How does an antibody grip a surface where charged and oily groups sit side by side? At this site on a TusA family sulfurtransferase from the TACK group, strands mix glutamates with nonpolar side chains, while a neighboring helix offers polar and charged groups. Covering the oily parts risks cutting the charges off from water without giving them partners.

Target sequence: MDIEKLDVRGKMCPLPVAFTKRKLDAMASGQLLEVTGEGELEFDNVQRWVKNQGHEVVEASRSGGEFKVLVKKR

Starting antibody Fv: VH: QVQLQQSGPELVRPGVSVKISCKGSGYDNNLYSMHWVKQSHAKSLEWIGVFRLYFNKINYNQKFKGRATMTVDKSSSTAYMELARLTSEDSAIYYCAREDLLTDGPPGMQYWGQGTSVTVSS VL: DIVLTQSPASLAVSLGQRATISCRASESLIYLGENEFNWFQQKPGQPPKLLISAASRLASGVPARFIGSGSGTDFSLNIHPVEEDDTAMYFCQQYLNFRYTFGGGTKLEIK

The two are predicted to dock like this:
Amino acid sequence: MDIEKLDVRGKMCPLPVAFTKRKLDAMASGQLLEVTGEGELEFDNVQRWVKNQGHEVVEASRSGGEFKVLVKKR
Amino acid sequence: QVQLQQSGPELVRPGVSVKISCKGSGYDNNLYSMHWVKQSHAKSLEWIGVFRLYFNKINYNQKFKGRATMTVDKSSSTAYMELARLTSEDSAIYYCAREDLLTDGPPGMQYWGQGTSVTVSS
Amino acid sequence: DIVLTQSPASLAVSLGQRATISCRASESLIYLGENEFNWFQQKPGQPPKLLISAASRLASGVPARFIGSGSGTDFSLNIHPVEEDDTAMYFCQQYLNFRYTFGGGTKLEIK
């Protein structure tokens, strides 16, 4: 199973969401994207935006100030 | 179809450890989480912890942290839960429960093992 | 830890009637617009079985007569019409922040 990757560590609001949108726009329905980023606010922001667009948050985790979110493109 | 088969009953003395296995069939990826749940003879359910395989993260119920150790051997498709320093209060049925991340159905603990009875007696 | 309080502790319902089981959480279970709340059924001698996730979504193979509702802190499971096979323990569960707790359980008997 091929999982696309996106690293937005070091990016401040609104760039983590903007880069996530750009990456997902280039993907086909049902494909998986793993987003790596930083900060609690951006963790919530990425997940909220993804859900609001109709994508699925398959899994999410925080550790050591960093986060990972696994997204299934609608 | 995922099926979970747990190891057999354990009769142990206080102060020792027990290690319960949960062998799965019908899965071939790491897109799932394995939970462990205790059910006392009074019917109550207690969550012990979860091993989230995709991100390789473990969360323990604070009540069991330091006594419970969860591991997964991917080559044998077997999850383990070891509980140390047993007392009579640990006598219970222990379940493994699997949560698939990519399913057409709703999320949650969709697959359960048959349970392992642990009896702690002097 | 988030406490889930189920009521009643037990109930007996006539065949074909409605059973209602309540579960109250000590704090809101909404995260990013979704309720992190499940219902389980446990028949005698069996492991628990997932009935409903996200407060209202039916698990695979669960009949539509099981209806989950509620949001935030107050949730209910309705079974209508009840059947003999519904004799079981019913547990609510929350999973906010990957910290799982169960309610104390409700025993349903069919008269």
């Amino acid at each position: 199973m091929d999982i696309e990757k996106l690293d937005v560590r070091g990016k401040m609001c609104p760039l983590p969401v903007a880069f996530t949108k750009r990456k997902l726009d280039a993907m086909a329905s049902g494909q998986l994207l793993e987003v790596t980023g930083e900060g609690e606010l951006e963790f919530d922001n990425v997940q909220r935006w993804v859900k609001n667009q109709g994508h699925e948050v398959v899994e999410a985790s925080r550790s050591g100030g960093e986060f990972k979110v696994l997204v299934k493109k609608r | 179809q995922v099926q979970l088969q747990q190891s057999g009953p354990e009769l142990v003395r206080p102060g020792v450890s027990v290690k319960i296995s949960c062998k799965g069939s019908g899965y071939d990826n790491n897109l799932y989480s394995m939970h462990w749940v205790k059910q006392s003879h009074a019917k109550s359910l207690e969550w012990i912890g979860v091993f989230r395989l995709y991100f390789n993260k473990i969360n323990y119920n604070q009540k069991f942290k330091g006594r419970a150790t969860m591991t997964v051997d991917k080559s044998s498709s077997t999850a383990y839960m070891e509980l140390a320093r047993l007392t009579s209060e640990d006598s219970a049925i222990y379940y493994c429960a699997r949560e698939d991340l990519l399913t057409d159905g709703p999320p949650g603990m969709q697959y359960w093992g048959q349970g392992t009875s642990v009896t702690v007696s002097s | 830890d988030i406490v889930l309080t189920q009521s009643p502790a037990s109930l007996a319902v006539s065949l074909g009637q409605r059973a209602t089981i309540s579960c109250r959480a000590s704090e809101s279970l909404i995260y990013l617009g979704e309720n992190e709340f499940n219902w389980f059924q446990q028949k005698p001698g069996q492991p628990p079985k997932l009935l409903i996730s996200a407060a209202s979504r039916l698990a695979s193979g669960v009949p539509a007569r099981f209806i989950g509702s509620g949001s935030g802190t107050d949730f209910s499971l309705n079974i209508h019409p009840v059947e003999e096979d519904d004799t079981a323990m019913y547990f609510c569960q929350q999973y906010l922040n990957f910290r799982y707790t169960f309610g104390g359980g409700t025993k349903l008997e069919i008269k």

Numbering is sequential along each chain. The structures here are computer models, and every effect on binding is a prediction drawn from them.

At the start, the heavy-chain loops cover the target's strands and amino terminus, and the first light-chain loop meets the helix. Each candidate is built on, and compared with, the best design so far, called the template.

## Candidate 1

Would heavy-chain Leu31Val + light-chain Tyr31Leu disrupt binding to the target?

Prediction: Yes, severely.

In the template, heavy-chain Leu31 rests against target Met1, and light-chain Tyr31 hydrogen-bonds to target Asp44 and Gln47. Valine has less reach, and leucine has no hydroxyl for those bonds. The variant finds no reliable placement, and either substitution could be responsible. The starting design remains the template.

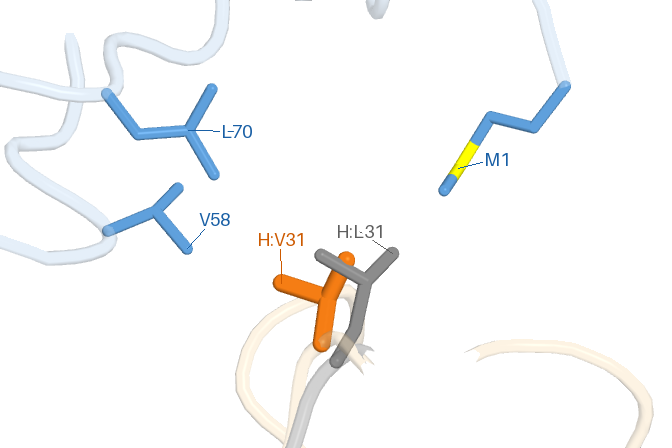
Heavy-chain Leu31Val near target Met1, Val58 and Leu70, with the old side chain gray, the new one orange and target residues blue. These views use one predicted model apiece and draw its polar contacts as dashes; some don't hold up in repeat predictions, and the text doesn't count them.

## Candidate 2

Is heavy-chain Phe55Asn a gain, a loss or neutral for binding?

Prediction: A large loss.

The phenylalanine ring lies across target Glu34, Glu59, Ala60, Ser61 and Lys68. Even charged residues offer carbon stems for such packing. Small, polar asparagine probably cannot replace that broad face, and no dependable complex emerges. The template stays.

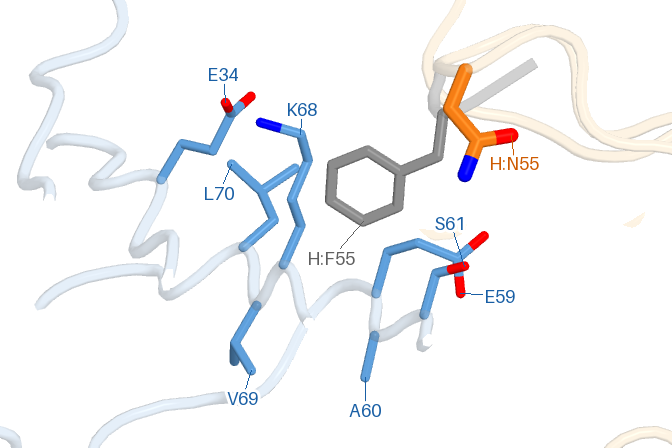
Heavy-chain Phe55Asn, laid onto the earlier design's pose, near target Glu34, Glu59, Ala60, Ser61 and Lys68.

## Candidate 3

Is it true that heavy-chain Leu101Gly would impair recognition of the target?

Prediction: True, recognition would be badly impaired.

Leucine sits against target Val58 and Glu59. Glycine removes that side chain and may also loosen the third heavy-chain loop. Either effect could explain why the model settles on no clear binding position. Leucine is kept.

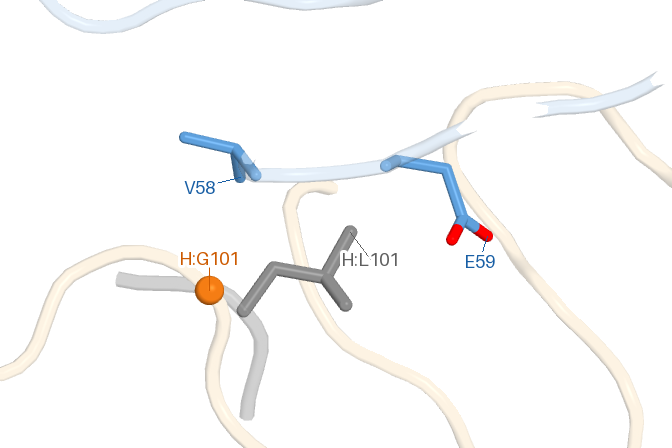
Heavy-chain Leu101Gly beside target Val58 and Glu59.

## Candidate 4

True or false: would heavy-chain Phe55Tyr boost affinity for the target?

Prediction: False; affinity falls sharply.

Tyrosine adds only a hydroxyl to the ring covering target Glu59 through Ser61, yet the docking becomes uncertain. Together with the asparagine result, this suggests a close-fitting spot that prefers a nonpolar side chain. Phenylalanine stays.

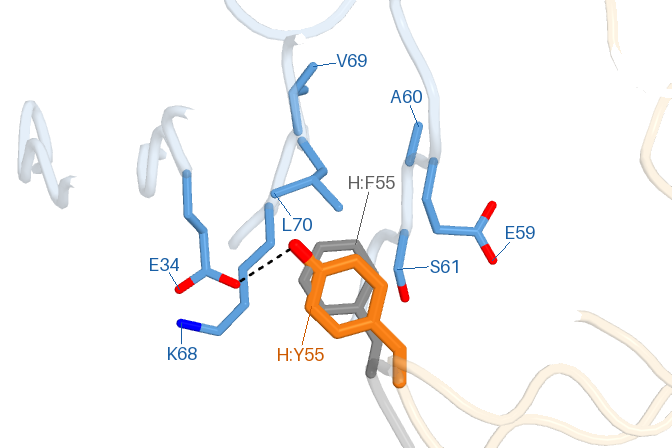
Heavy-chain Phe55Tyr among target Glu34, Glu59, Ala60, Ser61 and Lys68.

## Candidate 5

Would heavy-chain Arg52Lys + Tyr54Phe + Leu102Glu disrupt binding?

Prediction: Yes, binding is heavily disrupted.

Arg52 forms a salt bridge with target Glu59 and hydrogen-bonds to the target's Ala60 backbone. Tyr54 hydrogen-bonds to target Glu34, and Leu102 nestles against target Met1, Leu32 and Val58. The substitutions reduce hydrogen-bonding capacity and put a charge where an oily group sat. With no credible pose, their effects cannot be separated. None is retained.

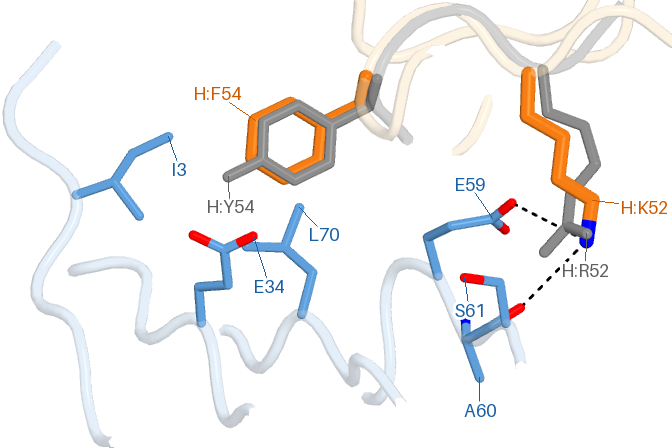
Heavy-chain Tyr54Phe and Arg52Lys near target Ile3, Glu34, Glu59, Ala60 and Leu70.

## Candidate 6

How would you label heavy-chain Asp28Thr + light-chain Gly33Asp + light-chain Phe98Tyr: gain, loss or neutral?

Prediction: Gain.

Light-chain Phe98 only grazes target Glu59 and Ala60, whereas tyrosine's hydroxyl hydrogen-bonds to Glu59. The other two positions make no lasting target contact before or after, and light-chain Leu32 leaves target Arg48. The new bond is a plausible contributor, though it is not tested alone. This candidate becomes the template.

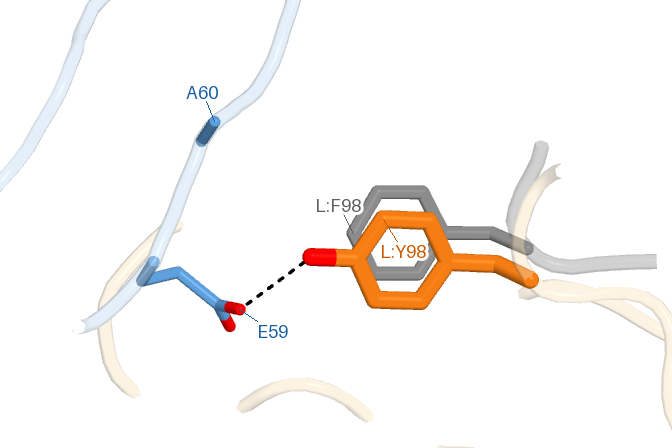
Light-chain Phe98Tyr beside target Glu59 and Ala60.

## Candidate 7

Would recognition be impaired by heavy-chain Tyr54Arg + heavy-chain Phe55Leu + light-chain Leu32Phe?

Prediction: Yes, recognition would suffer.

Arg54 forms salt bridges with target Glu34 and Glu59 but gives up tyrosine's packing on target Ile3. Leu55 keeps only target Glu59 from the ring's broad footprint. Light-chain Phe32 spreads further along the helix, while light-chain Tyr31 loses its bond to target Asp44. The added contacts apparently do not repay these losses, and the template is unchanged.

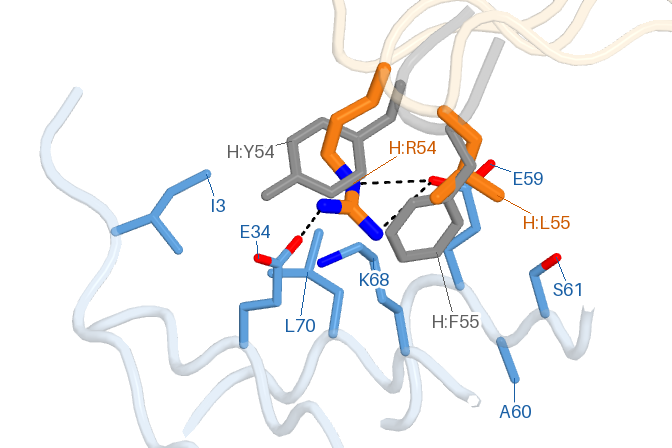
Heavy-chain Phe55Leu and Tyr54Arg near target Ile3, Glu34, Glu59, Ser61 and Leu70.

## Candidate 8

True or false: would heavy-chain Leu31Tyr + heavy-chain Leu101Tyr + light-chain Tyr31Ser raise affinity?

Prediction: False; affinity goes down.

Heavy-chain Tyr31 turns a faint contact into packing on target Met1, Ile3 and Leu32, with a bond to Met1's backbone. Tyr101 keeps leucine's contacts, reaches target Leu70 and hydrogen-bonds to target Glu59 and Lys72. However, light-chain Ser31 loses the bonds to target Asp44 and Gln47, the antibody shifts, and heavy-chain Leu102 leaves target Val58. Local gains may come at the expense of overall fit. The template stands.

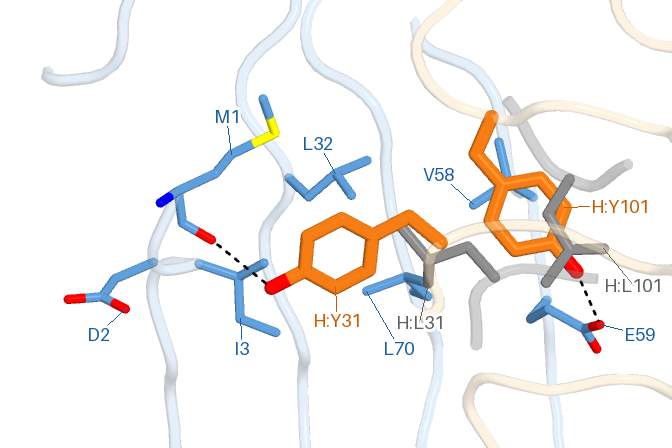
Heavy-chain Leu101Tyr and Leu31Tyr near target Met1, Ile3, Leu32, Val58, Glu59 and Leu70.

## Candidate 9

Would light-chain Leu32Phe + Tyr98Asn disrupt binding?

Prediction: Yes, binding weakens.

Phe32 adds target Arg48 and Lys51 to leucine's contacts with Asp44 and Gln47, while the shorter Asn98 loses the bond to target Glu59. Heavy-chain Thr103 gains a backbone bond to target Lys72, but heavy-chain Arg52 releases target Ala60, heavy-chain Leu102 leaves target Val58, and light-chain Tyr31 releases target Asp44. That last loss accompanies both Phe32 candidates, hinting that the ring disturbs its neighbor. Neither substitution is kept.

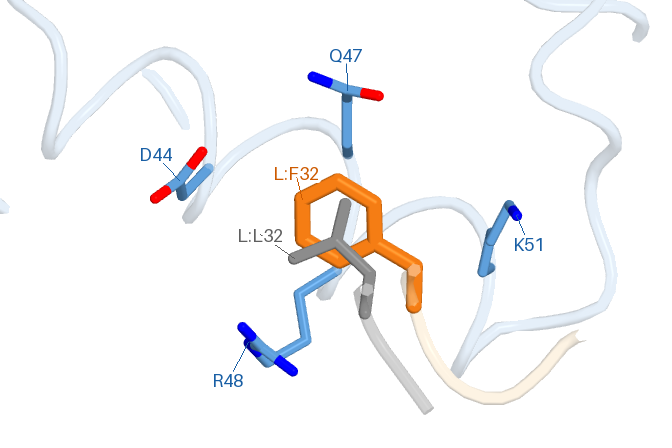
Light-chain Leu32Phe against target Asp44, Gln47, Arg48 and Lys51.

## Candidate 10

Is heavy-chain Leu31Asn + Arg52Gly + Leu101Asn a gain, a loss or neutral?

Prediction: A large loss.

Glycine cannot reproduce arginine's bonds to target Glu59 and Ala60. The asparagines replace nonpolar groups, one brushing target Met1, Leu32 and Leu70, the other resting on target Val58. Any of these could contribute, and no trustworthy arrangement appears. The template holds.

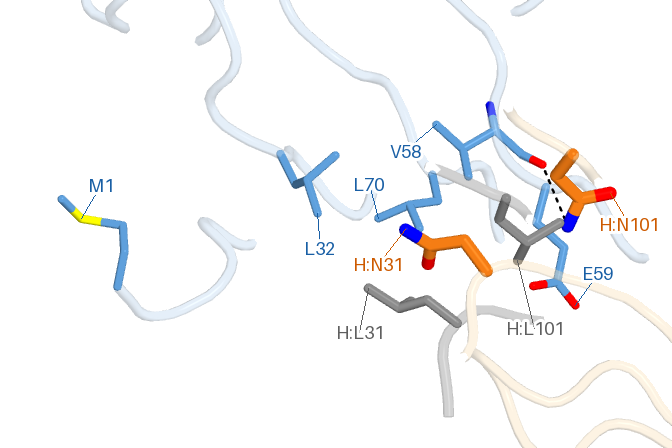
Heavy-chain Leu101Asn and Leu31Asn near target Met1, Leu32, Val58, Glu59 and Leu70.

## Candidate 11

Is it true that heavy-chain Tyr54Phe + heavy-chain Lys57Leu + light-chain Glu34Arg would impair recognition?

Prediction: True, and severely so.

Phe54 lacks the hydroxyl that bonds to target Glu34, and Leu57 replaces a lysine that skims target Ser61 and Ser63. Light-chain Glu34 pairs with target Lys51, so arginine there would bring like charges together. Repulsion is a reasonable suspect, but the variant has no reliable pose to confirm it. All three are dropped.

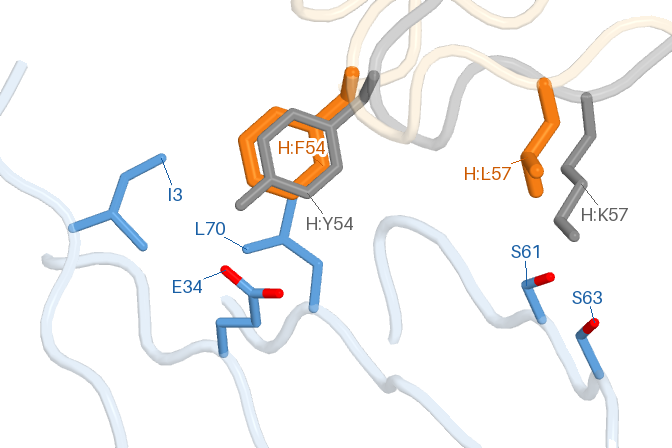
Heavy-chain Tyr54Phe and Lys57Leu near target Ile3, Glu34, Ser61, Ser63 and Leu70.

## Candidate 12

True or false: would heavy-chain Leu31Asp + Phe55Leu + Leu101Tyr boost affinity?

Prediction: False; affinity drops steeply.

Aspartate puts a charge near the target's oily Leu32 and Leu70, Leu55 removes the ring over target Ala60 and Ser61, and Tyr101 adds bulk by target Val58. The latter two have each appeared in weaker candidates that still dock. This one has no convincing placement, whether because of aspartate or the combination. The template remains.

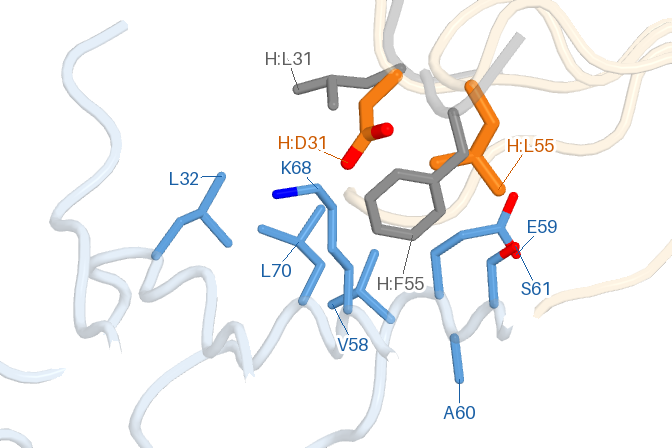
Heavy-chain Phe55Leu and Leu31Asp, laid onto the earlier design's pose, near target Leu32, Glu59, Ala60, Ser61 and Leu70.

## Candidate 13

Would heavy-chain Ser33Arg disrupt binding?

Prediction: No, it greatly enhances binding.

Serine scarcely reaches target Glu59, whereas the long, positive arginine forms a salt bridge with it, joining heavy-chain Arg52. Light-chain Tyr31 loses its bond to target Asp44, evidently an affordable cost. This substitution earns the credit alone, probably by adding a charge pair while leaving the packing residues in place. It enters the template.

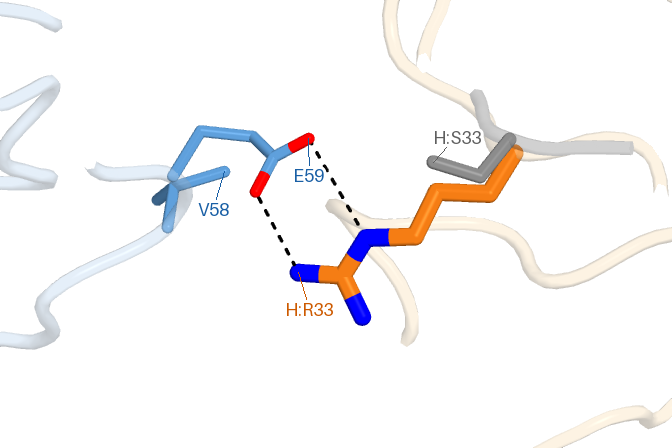
Heavy-chain Ser33Arg beside target Val58 and Glu59.

## Candidate 14

How would you label heavy-chain Arg52Lys: gain, loss or neutral?

Prediction: Loss.

Lysine keeps the positive charge but merely leans on target Glu59, without the salt bridge or the bond to target Ala60's backbone. Light-chain Tyr31 regains target Asp44, which does not compensate. Arginine's longer reach and forked tip probably let it serve two partners at once, so it stays.

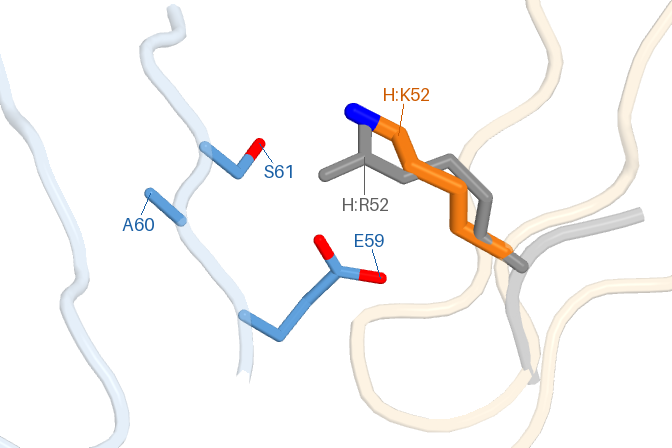
Heavy-chain Arg52Lys near target Glu59, Ala60 and Ser61.

## Candidate 15

Is it true that heavy-chain Leu31Val + Lys57Glu would impair recognition?

Prediction: Not true; recognition would improve.

Val31 settles against target Leu70, which leucine only brushed, and Glu57 hydrogen-bonds to target Ser61, which lysine hardly met. Heavy-chain Asn29 gains contact with target Met1, while light-chain Tyr98 loses its bond to target Glu59. Neither substitution is isolated, but valine's acceptance casts suspicion on light-chain Tyr31Leu in candidate 1, although the templates differ. Both join the template.

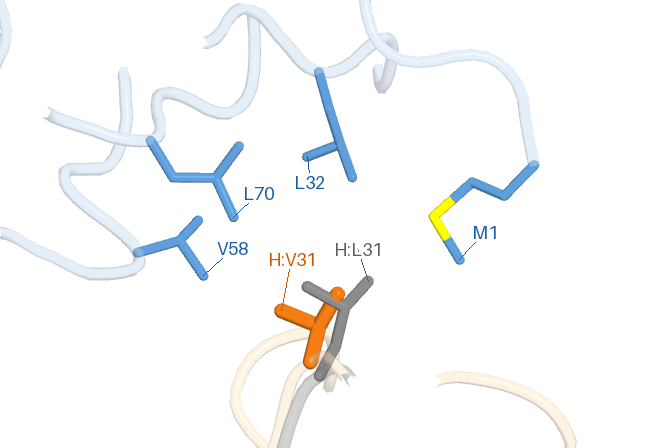
Heavy-chain Leu31Val near target Met1, Leu32, Val58 and Leu70.

## Candidate 16

True or false: would heavy-chain Arg52Val boost affinity?

Prediction: False; affinity falls a long way.

Valine touches target Glu59 but can supply neither the salt bridge nor the bond to target Ala60. Heavy-chain Arg33 packs more against Glu59 and light-chain Tyr98 regains its bond there, without rescuing the design. As with lysine, losing arginine's paired interactions is the likely cause. The template keeps Arg52.

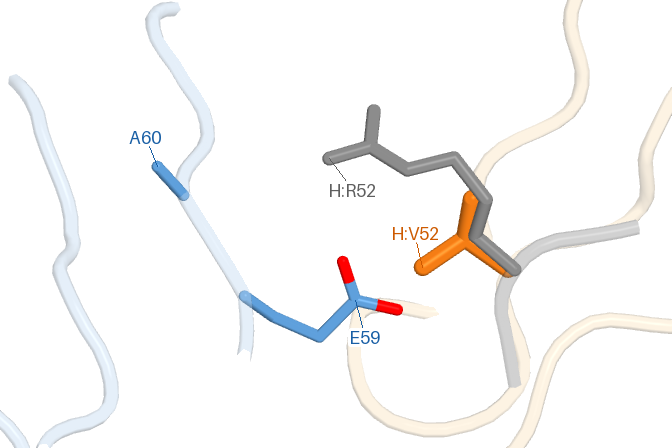
Heavy-chain Arg52Val beside target Glu59 and Ala60.

## What the target asks of a binder

The best design overall is candidate 15, with a confidently modeled interface and much better predicted binding than the start. It carries heavy-chain Asp28Thr + Leu31Val + Ser33Arg + Lys57Glu and light-chain Gly33Asp + Phe98Tyr.

Final sequence: VH: QVQLQQSGPELVRPGVSVKISCKGSGYTNNVYRMHWVKQSHAKSLEWIGVFRLYFNEINYNQKFKGRATMTVDKSSSTAYMELARLTSEDSAIYYCAREDLLTDGPPGMQYWGQGTSVTVSS VL: DIVLTQSPASLAVSLGQRATISCRASESLIYLDENEFNWFQQKPGQPPKLLISAASRLASGVPARFIGSGSGTDFSLNIHPVEEDDTAMYFCQQYLNYRYTFGGGTKLEIK

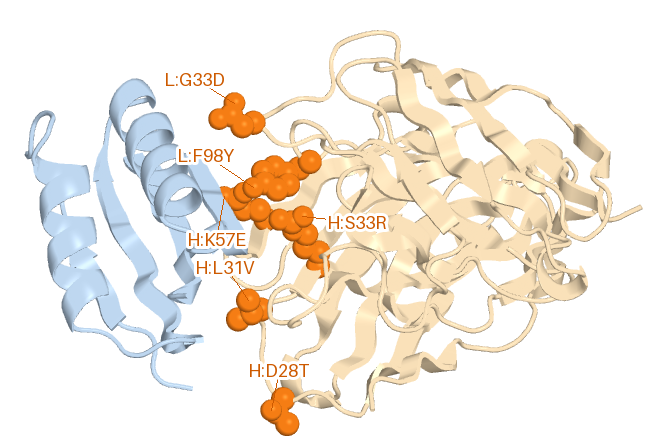
The whole final complex, with the target pale blue, the binder pale orange and side chains that differ from the start as orange spheres.

The predictions favor two arginines, heavy-chain 33 and 52, paired with target Glu59, the latter also bonding to the target's Ala60 backbone. They favor phenylalanine at heavy-chain 55 and leucine at heavy-chain 101 to cover the strands. Single substitutions support all four choices.

Other preferences rest on combined substitutions and are less certain. Heavy-chain Val31 and Leu102 cover the target's oily patch, heavy-chain Tyr54 packs there while bonding to target Glu34, and heavy-chain Glu57 bonds to target Ser61. Along the helix, the models favor light-chain Tyr31 bonding to target Gln47, light-chain Leu32 for packing, and light-chain Glu34 opposite target Lys51.

The predictions argue against replacing heavy-chain Arg52, even with lysine, making heavy-chain 55 polar, or removing the side chain at heavy-chain 101. More tentatively, they discourage charges against the oily patch, a positive group facing target Lys51, and added bulk that gains contacts while displacing existing ones.